The target is a DUF3846 domain-containing protein from Corynebacterium.

Target sequence: MTIGFLVNPDLTRRKITFELEHANQFLGGATEDRVAVAFQEDGSAYAALFNPDARAEGAEPNPVASLARNTADTGNSAFLQDPIRAISGSVIFVGAEGDDITDDIVEGVENSIRAVLNYREDNPEEYQLWRAAVINTEKQA

Starting minibinder sequence: SRFERAVRALLRRIRPEAERVIEEHGLNPADVRKVEEIVELAEEAMRNTGDVEAAHRYFTAYILAFLDLWRAEQ

The two are predicted to dock like this:
């Protein structure tokens, strides 16, 4: 059993207890992929489990998960997120090796949620552009 | 440098595409600036990935998204 932090595209979230091999029961797919996020000040890392097919299935883009993936891919947070590697649908945050999520990591995710909400409020057209770009990458496939 | 040459190669591909979008749709100045910002986003993507084709895909995704949103406002 692993303690994870489920975060949905609408930014609702909760801690869950689950078996890693059964993550798809929360994510809706047959498989999951993993993304590392920016290291905490103490060098800690965590991962996000997600359904790689969720975009093709029409799921809403997940801005928190997408920001976490972009940070892992580039080493820096980007103001606008990469729409090609964006994540759609629900995600489960866990520790880097599938370990239990920690309170420090949950606080970091909550801060990221707050940052996304503030960004959307201050930059609604830019957020809409990113969201449309993510959806449009599905059409290009 | 080789990296700077690759960035210039990207810009030589996408700037004409951006100009065509601007002209074909008769964009007002605010929308022209949005298209210009997408060119800048693609250049930044090139710096982050080192991959000209990935950066061009970023540009294409954002241009198509812009056009979808622009058409919805007409």
């Amino acid at each position: 059993m692993t303690i994870g932090f489920l975060v949905n595209p609408d930014l609702t979230r909760r801690k869950i207890t689950f078996e890693l091999e059964h993550a798809n029961q929360f994510l809706g797919g047959a498989t999951e992929d993993r993304v590392a996020v920016a290291f905490q000040e103490d060098g800690s890392a965590y991962a996000a489990l997600f359904n790689p097919d969720a975009r093709a299935e029409g799921a809403e883009p997940n801005p928190v998960a997408s920001l976490a993936r972009n940070t892992a891919d580039t080493g820096n947070s980007a103001f606008l997120q990469d729409p090609i590697r964006a994540i759609s649908g629900s995600v489960i945050f866990v520790g880097a090796e599938g370990d239990d999520i920690t309170d420090d990591i949950v606080e970091g995710v909550e801060n990221s949620i707050r940052a996304v909400l503030n960004y959307r409020e201050d930059n609604p057209e830019e957020y809409q552009l990113w969201r449309a770009a993510v959806i449009n990458t599905e059409k290009q496939a | 440098s080789r990296f700077e040459r690759a960035v210039r190669a990207l810009l030589r591909r996408i700037r004409p595409e951006a100009e065509r979008v601007i002209e074909e749709h008769g964009l007002n100045p605010a929308d022209v600036r949005k298209v210009e910002e997408i060119v800048e986003l693609a250049e930044e993507a090139m710096r982050n990935t080192g991959d000209v084709e990935a950066a061009h895909r970023y540009f294409t995704a954002y241009i198509l998204a812009f056009l979808d949103l622009w058409r919805a406002e007409q």

None of these binders has been made or assayed, so every structure and binding effect described is a computed prediction.

## Variant 1: F66->S

The binder's F66, in helix 3, only grazes the target's L129. What happens when a small, polar serine replaces it?

Result: The variant scores below the start, which remains the parent sequence. No reliable binding pose emerges. So slight a contact hardly explains the loss, though the ring may help support the binder's own fold.

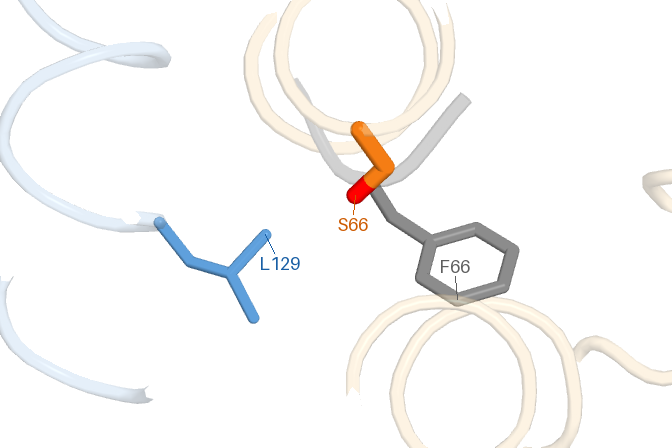
F66->S beside target L129, with the old side chain in gray, the new one in orange and the target in blue. These views use one predicted model apiece and draw its polar contacts as dashes; the text goes by what most predictions agree on, which may be fewer bonds.

## Variant 2: E37->R

E37, in binder helix 2, has no lasting contact with the target. Does reversing its charge matter?

Result: Predicted affinity rises, and E37->R joins the parent sequence. R37 forms a salt bridge with target E126, while binder N48 gains packing and a hydrogen bond with target N76. A positive side chain probably suits this acidic stretch of target helix.

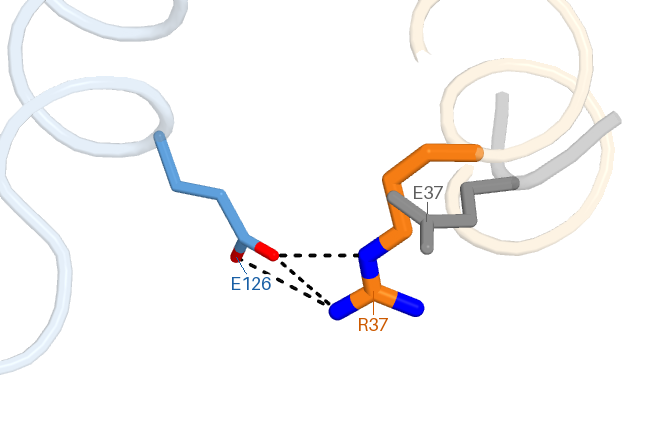
E37->R with target E126.

## Variant 3: A45->L and F66->I

Binder A45, in helix 2, brushes target Q81, and binder F66 lightly touches target L129. How do branched hydrophobic residues fare at both positions?

Result: The pair underperforms in silico and cannot be placed on the target with confidence. Leucine may crowd the Q81 loop, or isoleucine may pack poorly in place of the ring, but their effects cannot be separated.

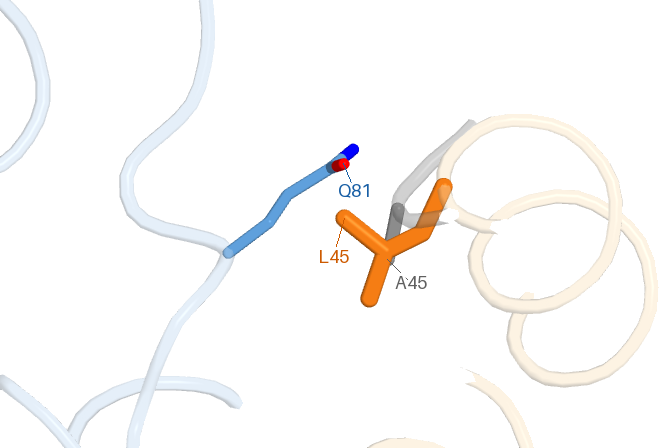
A45->L with target Q81.

## Variant 4: D68->H and L69->M

In binder helix 3, D68 hydrogen-bonds to target N136 and forms a salt bridge with K139. Its neighbor L69 rests against target Q128, L129 and A132. What follows from changing both?

Result: The predicted effect is negative, and the bound arrangement is uncertain. Histidine lacks the negative charge that pairs with K139, a plausible cost, although methionine may contribute too.

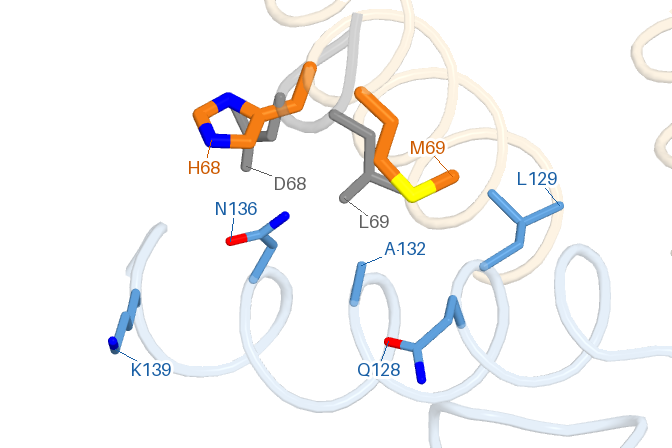
D68->H and L69->M with target Q128, L129, A132, N136 and K139.

## Variant 5: A54->E

A54, in binder helix 3, makes no consistent target contact. What does a longer, acidic side chain do here?

Result: The variant scores about level with the parent sequence and is not kept. E54 forms a salt bridge with target R85 but also lies near the negatively charged target D82, so attraction and repulsion may cancel.

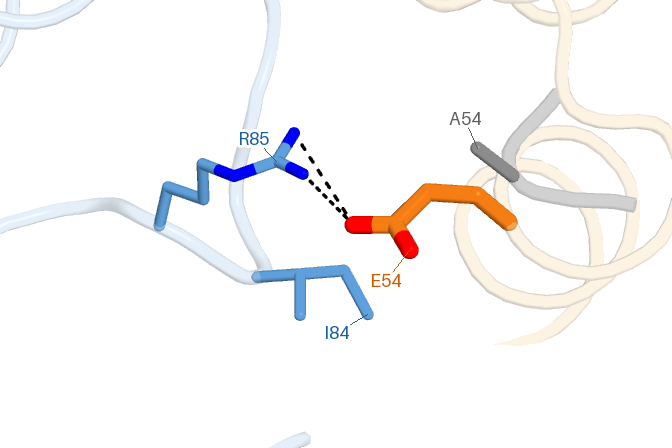
A54->E with target I84 and R85.

## Variant 6: A45->V

Binder A45 just reaches target Q81. How does valine, with two more carbons, compare?

Result: It is inferior by the score. Despite its size, V45 holds no steady contact with the target. Valine's branch near the backbone suits helices less well than alanine's methyl, which may explain the decline.

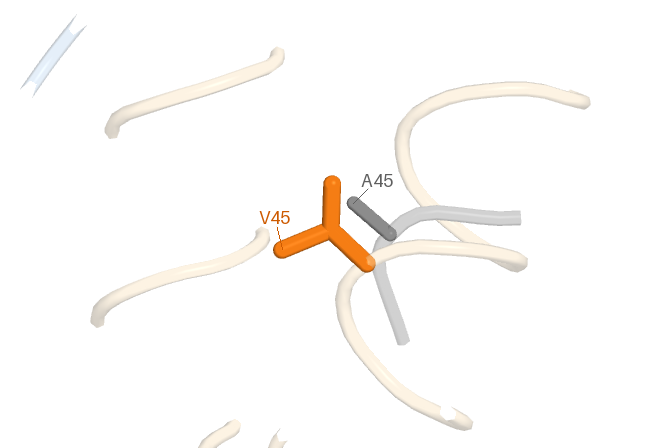
A45->V, with no target residue near enough to be drawn.

## Variant 7: A54->E and A65->G

Binder A54 has no regular target partner, while A65, further along helix 3, sits against target A132 and A133. What if glutamate at 54 is combined with glycine at 65?

Result: The combination outperforms the parent sequence in silico, and both mutations are carried forward. E54 again pairs with target R85 near D82. G65 only skims target A132, A133 and N136, and binder L64 gains packing against N136. Since A54->E alone is neutral, glycine appears to make the difference, by itself or together with E54, perhaps by letting the helices settle closer.

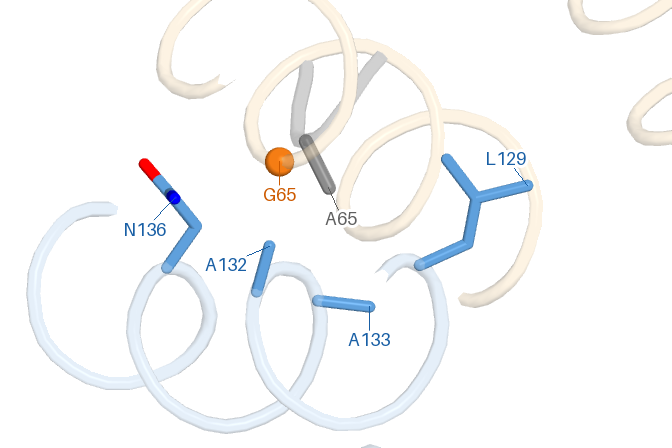
A65->G with target L129, A132, A133 and N136.

## Variant 8: R37->M and R57->P

Binder R37 pairs with target E126, and R57, in binder helix 3, lies against target I84. What comes of replacing both arginines?

Result: Predicted affinity falls sharply, and no dependable pose is found. Methionine cannot form a salt bridge, and proline tends to disrupt helices. Either or both could be responsible.

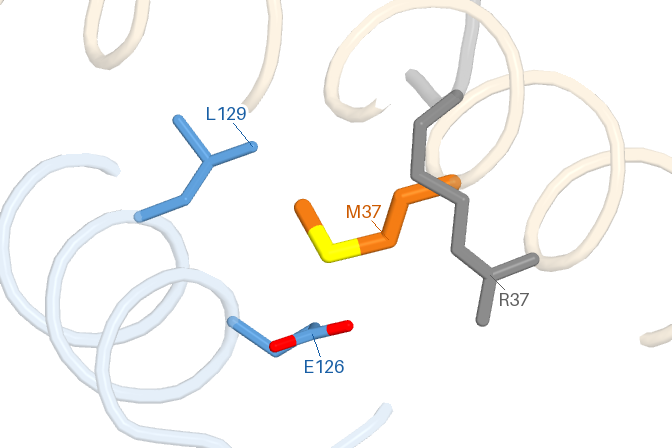
R37->M with target E126 and L129.

## Variant 9: L69->E

Binder L69 contacts target Q128, L129 and A132. How does this position respond to a charged residue?

Result: Predicted affinity is essentially unchanged, and the parent sequence keeps leucine. E69 packs against A132 alone, suggesting that leucine's other contacts add little.

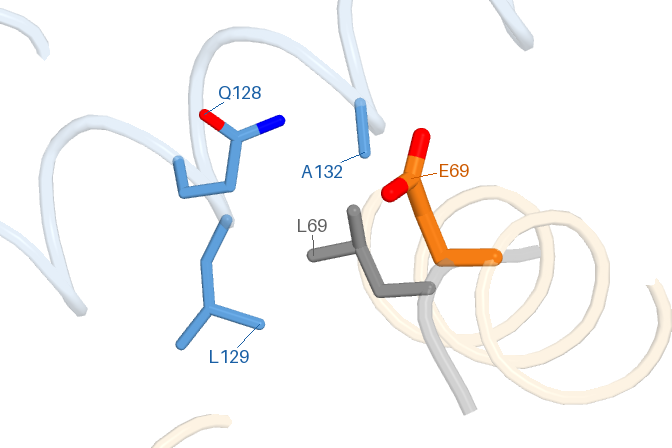
L69->E with target Q128, L129 and A132.

## Variant 10: Y62->F

Y62, in binder helix 3, nestles among target P83, L129, W130 and A133 and hydrogen-bonds to the backbone of L80. What is the effect of removing its hydroxyl?

Result: The variant scores below the parent sequence. F62 keeps the same packing partners but loses the hydrogen bond, so that link to the target loop probably matters.

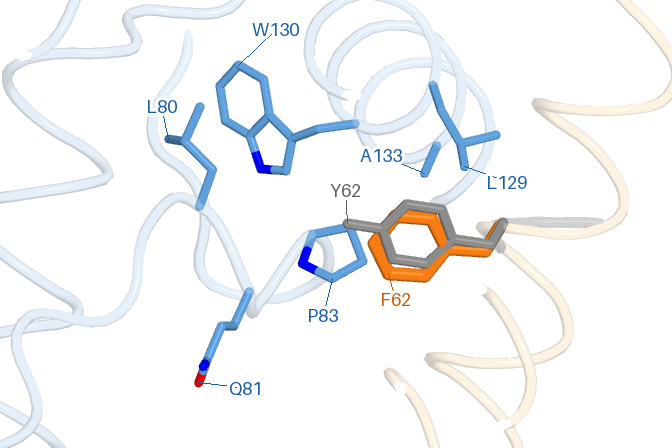
Y62->F with target L80, Q81, P83, L129, W130 and A133.

## Variant 11: G65->Y

Binder G65 makes only glancing contact with target A132, A133 and N136. What does a large aromatic ring do in its place?

Result: The predicted effect is strongly negative, with no well-defined complex. There is probably no room for tyrosine against the target helix, consistent with the earlier gain when glycine replaces alanine.

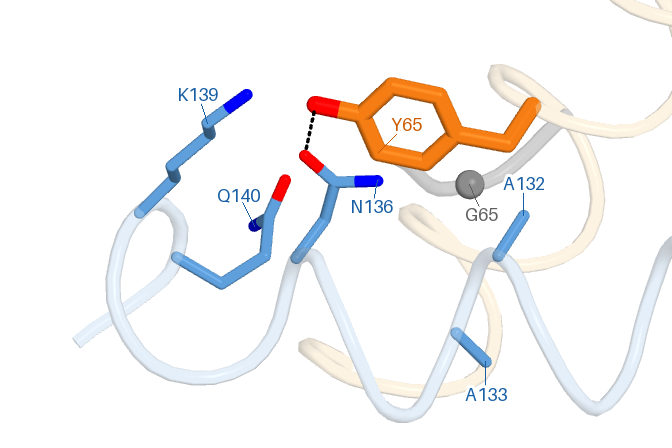
G65->Y with target A132, A133, N136, K139 and Q140.

## Variant 12: K34->A and G65->Y

K34, in binder helix 2, grazes target E125, while binder G65 skims target A132, A133 and N136. Does trimming the lysine alter the response to tyrosine?

Result: This variant also scores far below the parent sequence, and its placement is unresolved. G65->Y causes a large drop alone, so little can be inferred about K34->A.

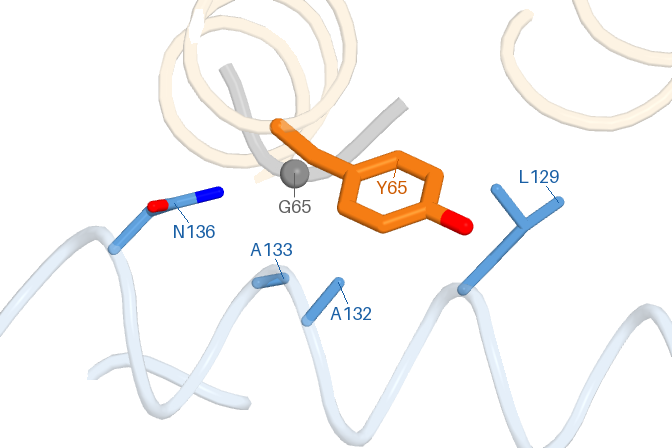
G65->Y with target L129, A132, A133 and N136.

## Variant 13: N48->Q and D68->Q

N48, in binder helix 2, lightly touches target Q81, and binder D68 bonds with target N136 and K139. How does glutamine perform at both sites?

Result: Predicted affinity falls. Q48 gains a hydrogen bond to Q81 and Q68 keeps the one to N136, but the K139 salt bridge disappears. The lost charge pair is a plausible cause, as in variant 4, though neither variant isolates it.

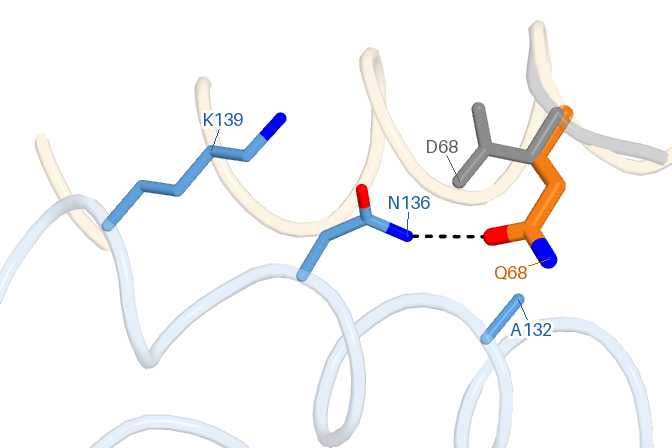
D68->Q with target A132, N136 and K139.

## Variant 14: N48->T and L69->Y

Binder N48 brushes target Q81, and binder L69 leans on target Q128, L129 and A132. What do threonine and tyrosine bring?

Result: The variant is inferior by the score. T48 packs against target N76, Y69 only grazes Q128 and A132, and binder L64 loses its contact with target N136. The bulky ring may shift helix 3, or threonine may weaken helix 2.

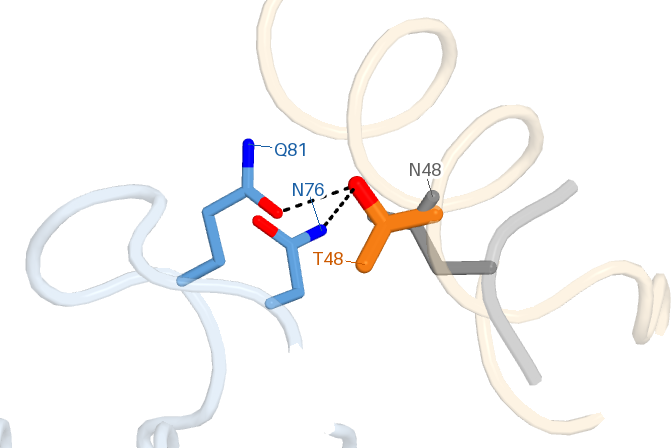
N48->T with target N76 and Q81.

## Variant 15: Y62->M

Binder Y62 links the target's L80 backbone with the patch formed by P83, L129, W130 and A133. How does a flexible, hydrophobic methionine compare?

Result: It underperforms in silico by a wide margin. M62 retains only L129 and W130. Binder Y58 also loses its packing against target D82, as does binder L64 against target N136. Given the milder loss with phenylalanine, the ring itself seems to help seat the interface.

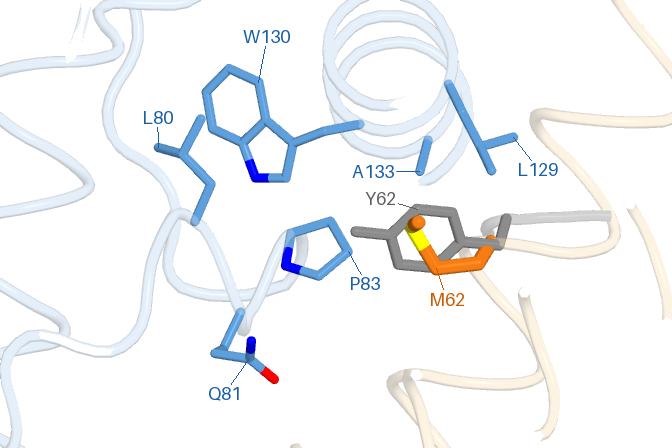
Y62->M with target L80, Q81, P83, L129, W130 and A133.

## Variant 16: Y58->A

Y58, in binder helix 3, lies across target Q81, D82, P83 and I84 and hydrogen-bonds to D82. What happens when its side chain shrinks to a methyl group?

Result: Predicted affinity rises greatly, and the variant becomes the parent sequence. A58 touches only P83, but binder E54 now packs against target I84 and R85, and binder A61 against target T137. For all its contacts, tyrosine may hold the rest of the helix away from the target.

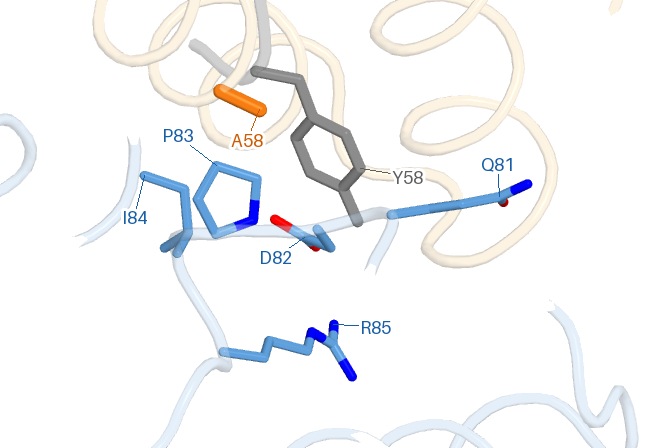
Y58->A with target Q81, D82, P83, I84 and R85.

## What the predictions favor

The best design is variant 16, which carries E37->R, A54->E, Y58->A and A65->G. It scores far above the start, and its interface is predicted with confidence.

Final sequence: SRFERAVRALLRRIRPEAERVIEEHGLNPADVRKVERIVELAEEAMRNTGDVEEAHRAFTAYILGFLDLWRAEQ

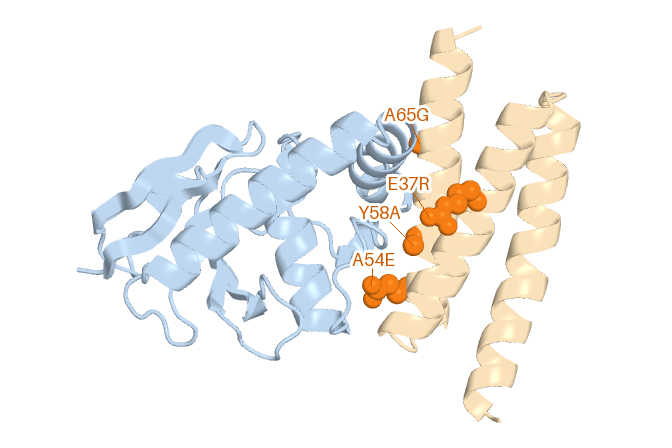
The final complex, with the target in pale blue, the binder in pale orange and the side chains that differ from the start as orange spheres.

Binder helix 3 carries most of the modelled interface. The predictions favor tyrosine at 62, with its ring against target P83, L129, W130 and A133 and its hydroxyl reaching the loop backbone, at Q81 in the final complex. On either side they favor small residues, alanine at 58 and glycine at 65, which appear to let binder E54, A61 and L64 pack against the target.

Around this center, the predictions favor complementary charges: arginine at 37 for target E126 and probably aspartate at 68 for target K139. Glutamate at 54 pairs with target R85 but brings no clear gain when tried alone, and position 69 accepts leucine or glutamate. The clearest things to avoid are bulky rings at 58 or 65, loss of the ring or hydroxyl at 62, valine at 45 and serine at 66. Proline within helix 3 is also suspect, though it is tried only alongside another mutation.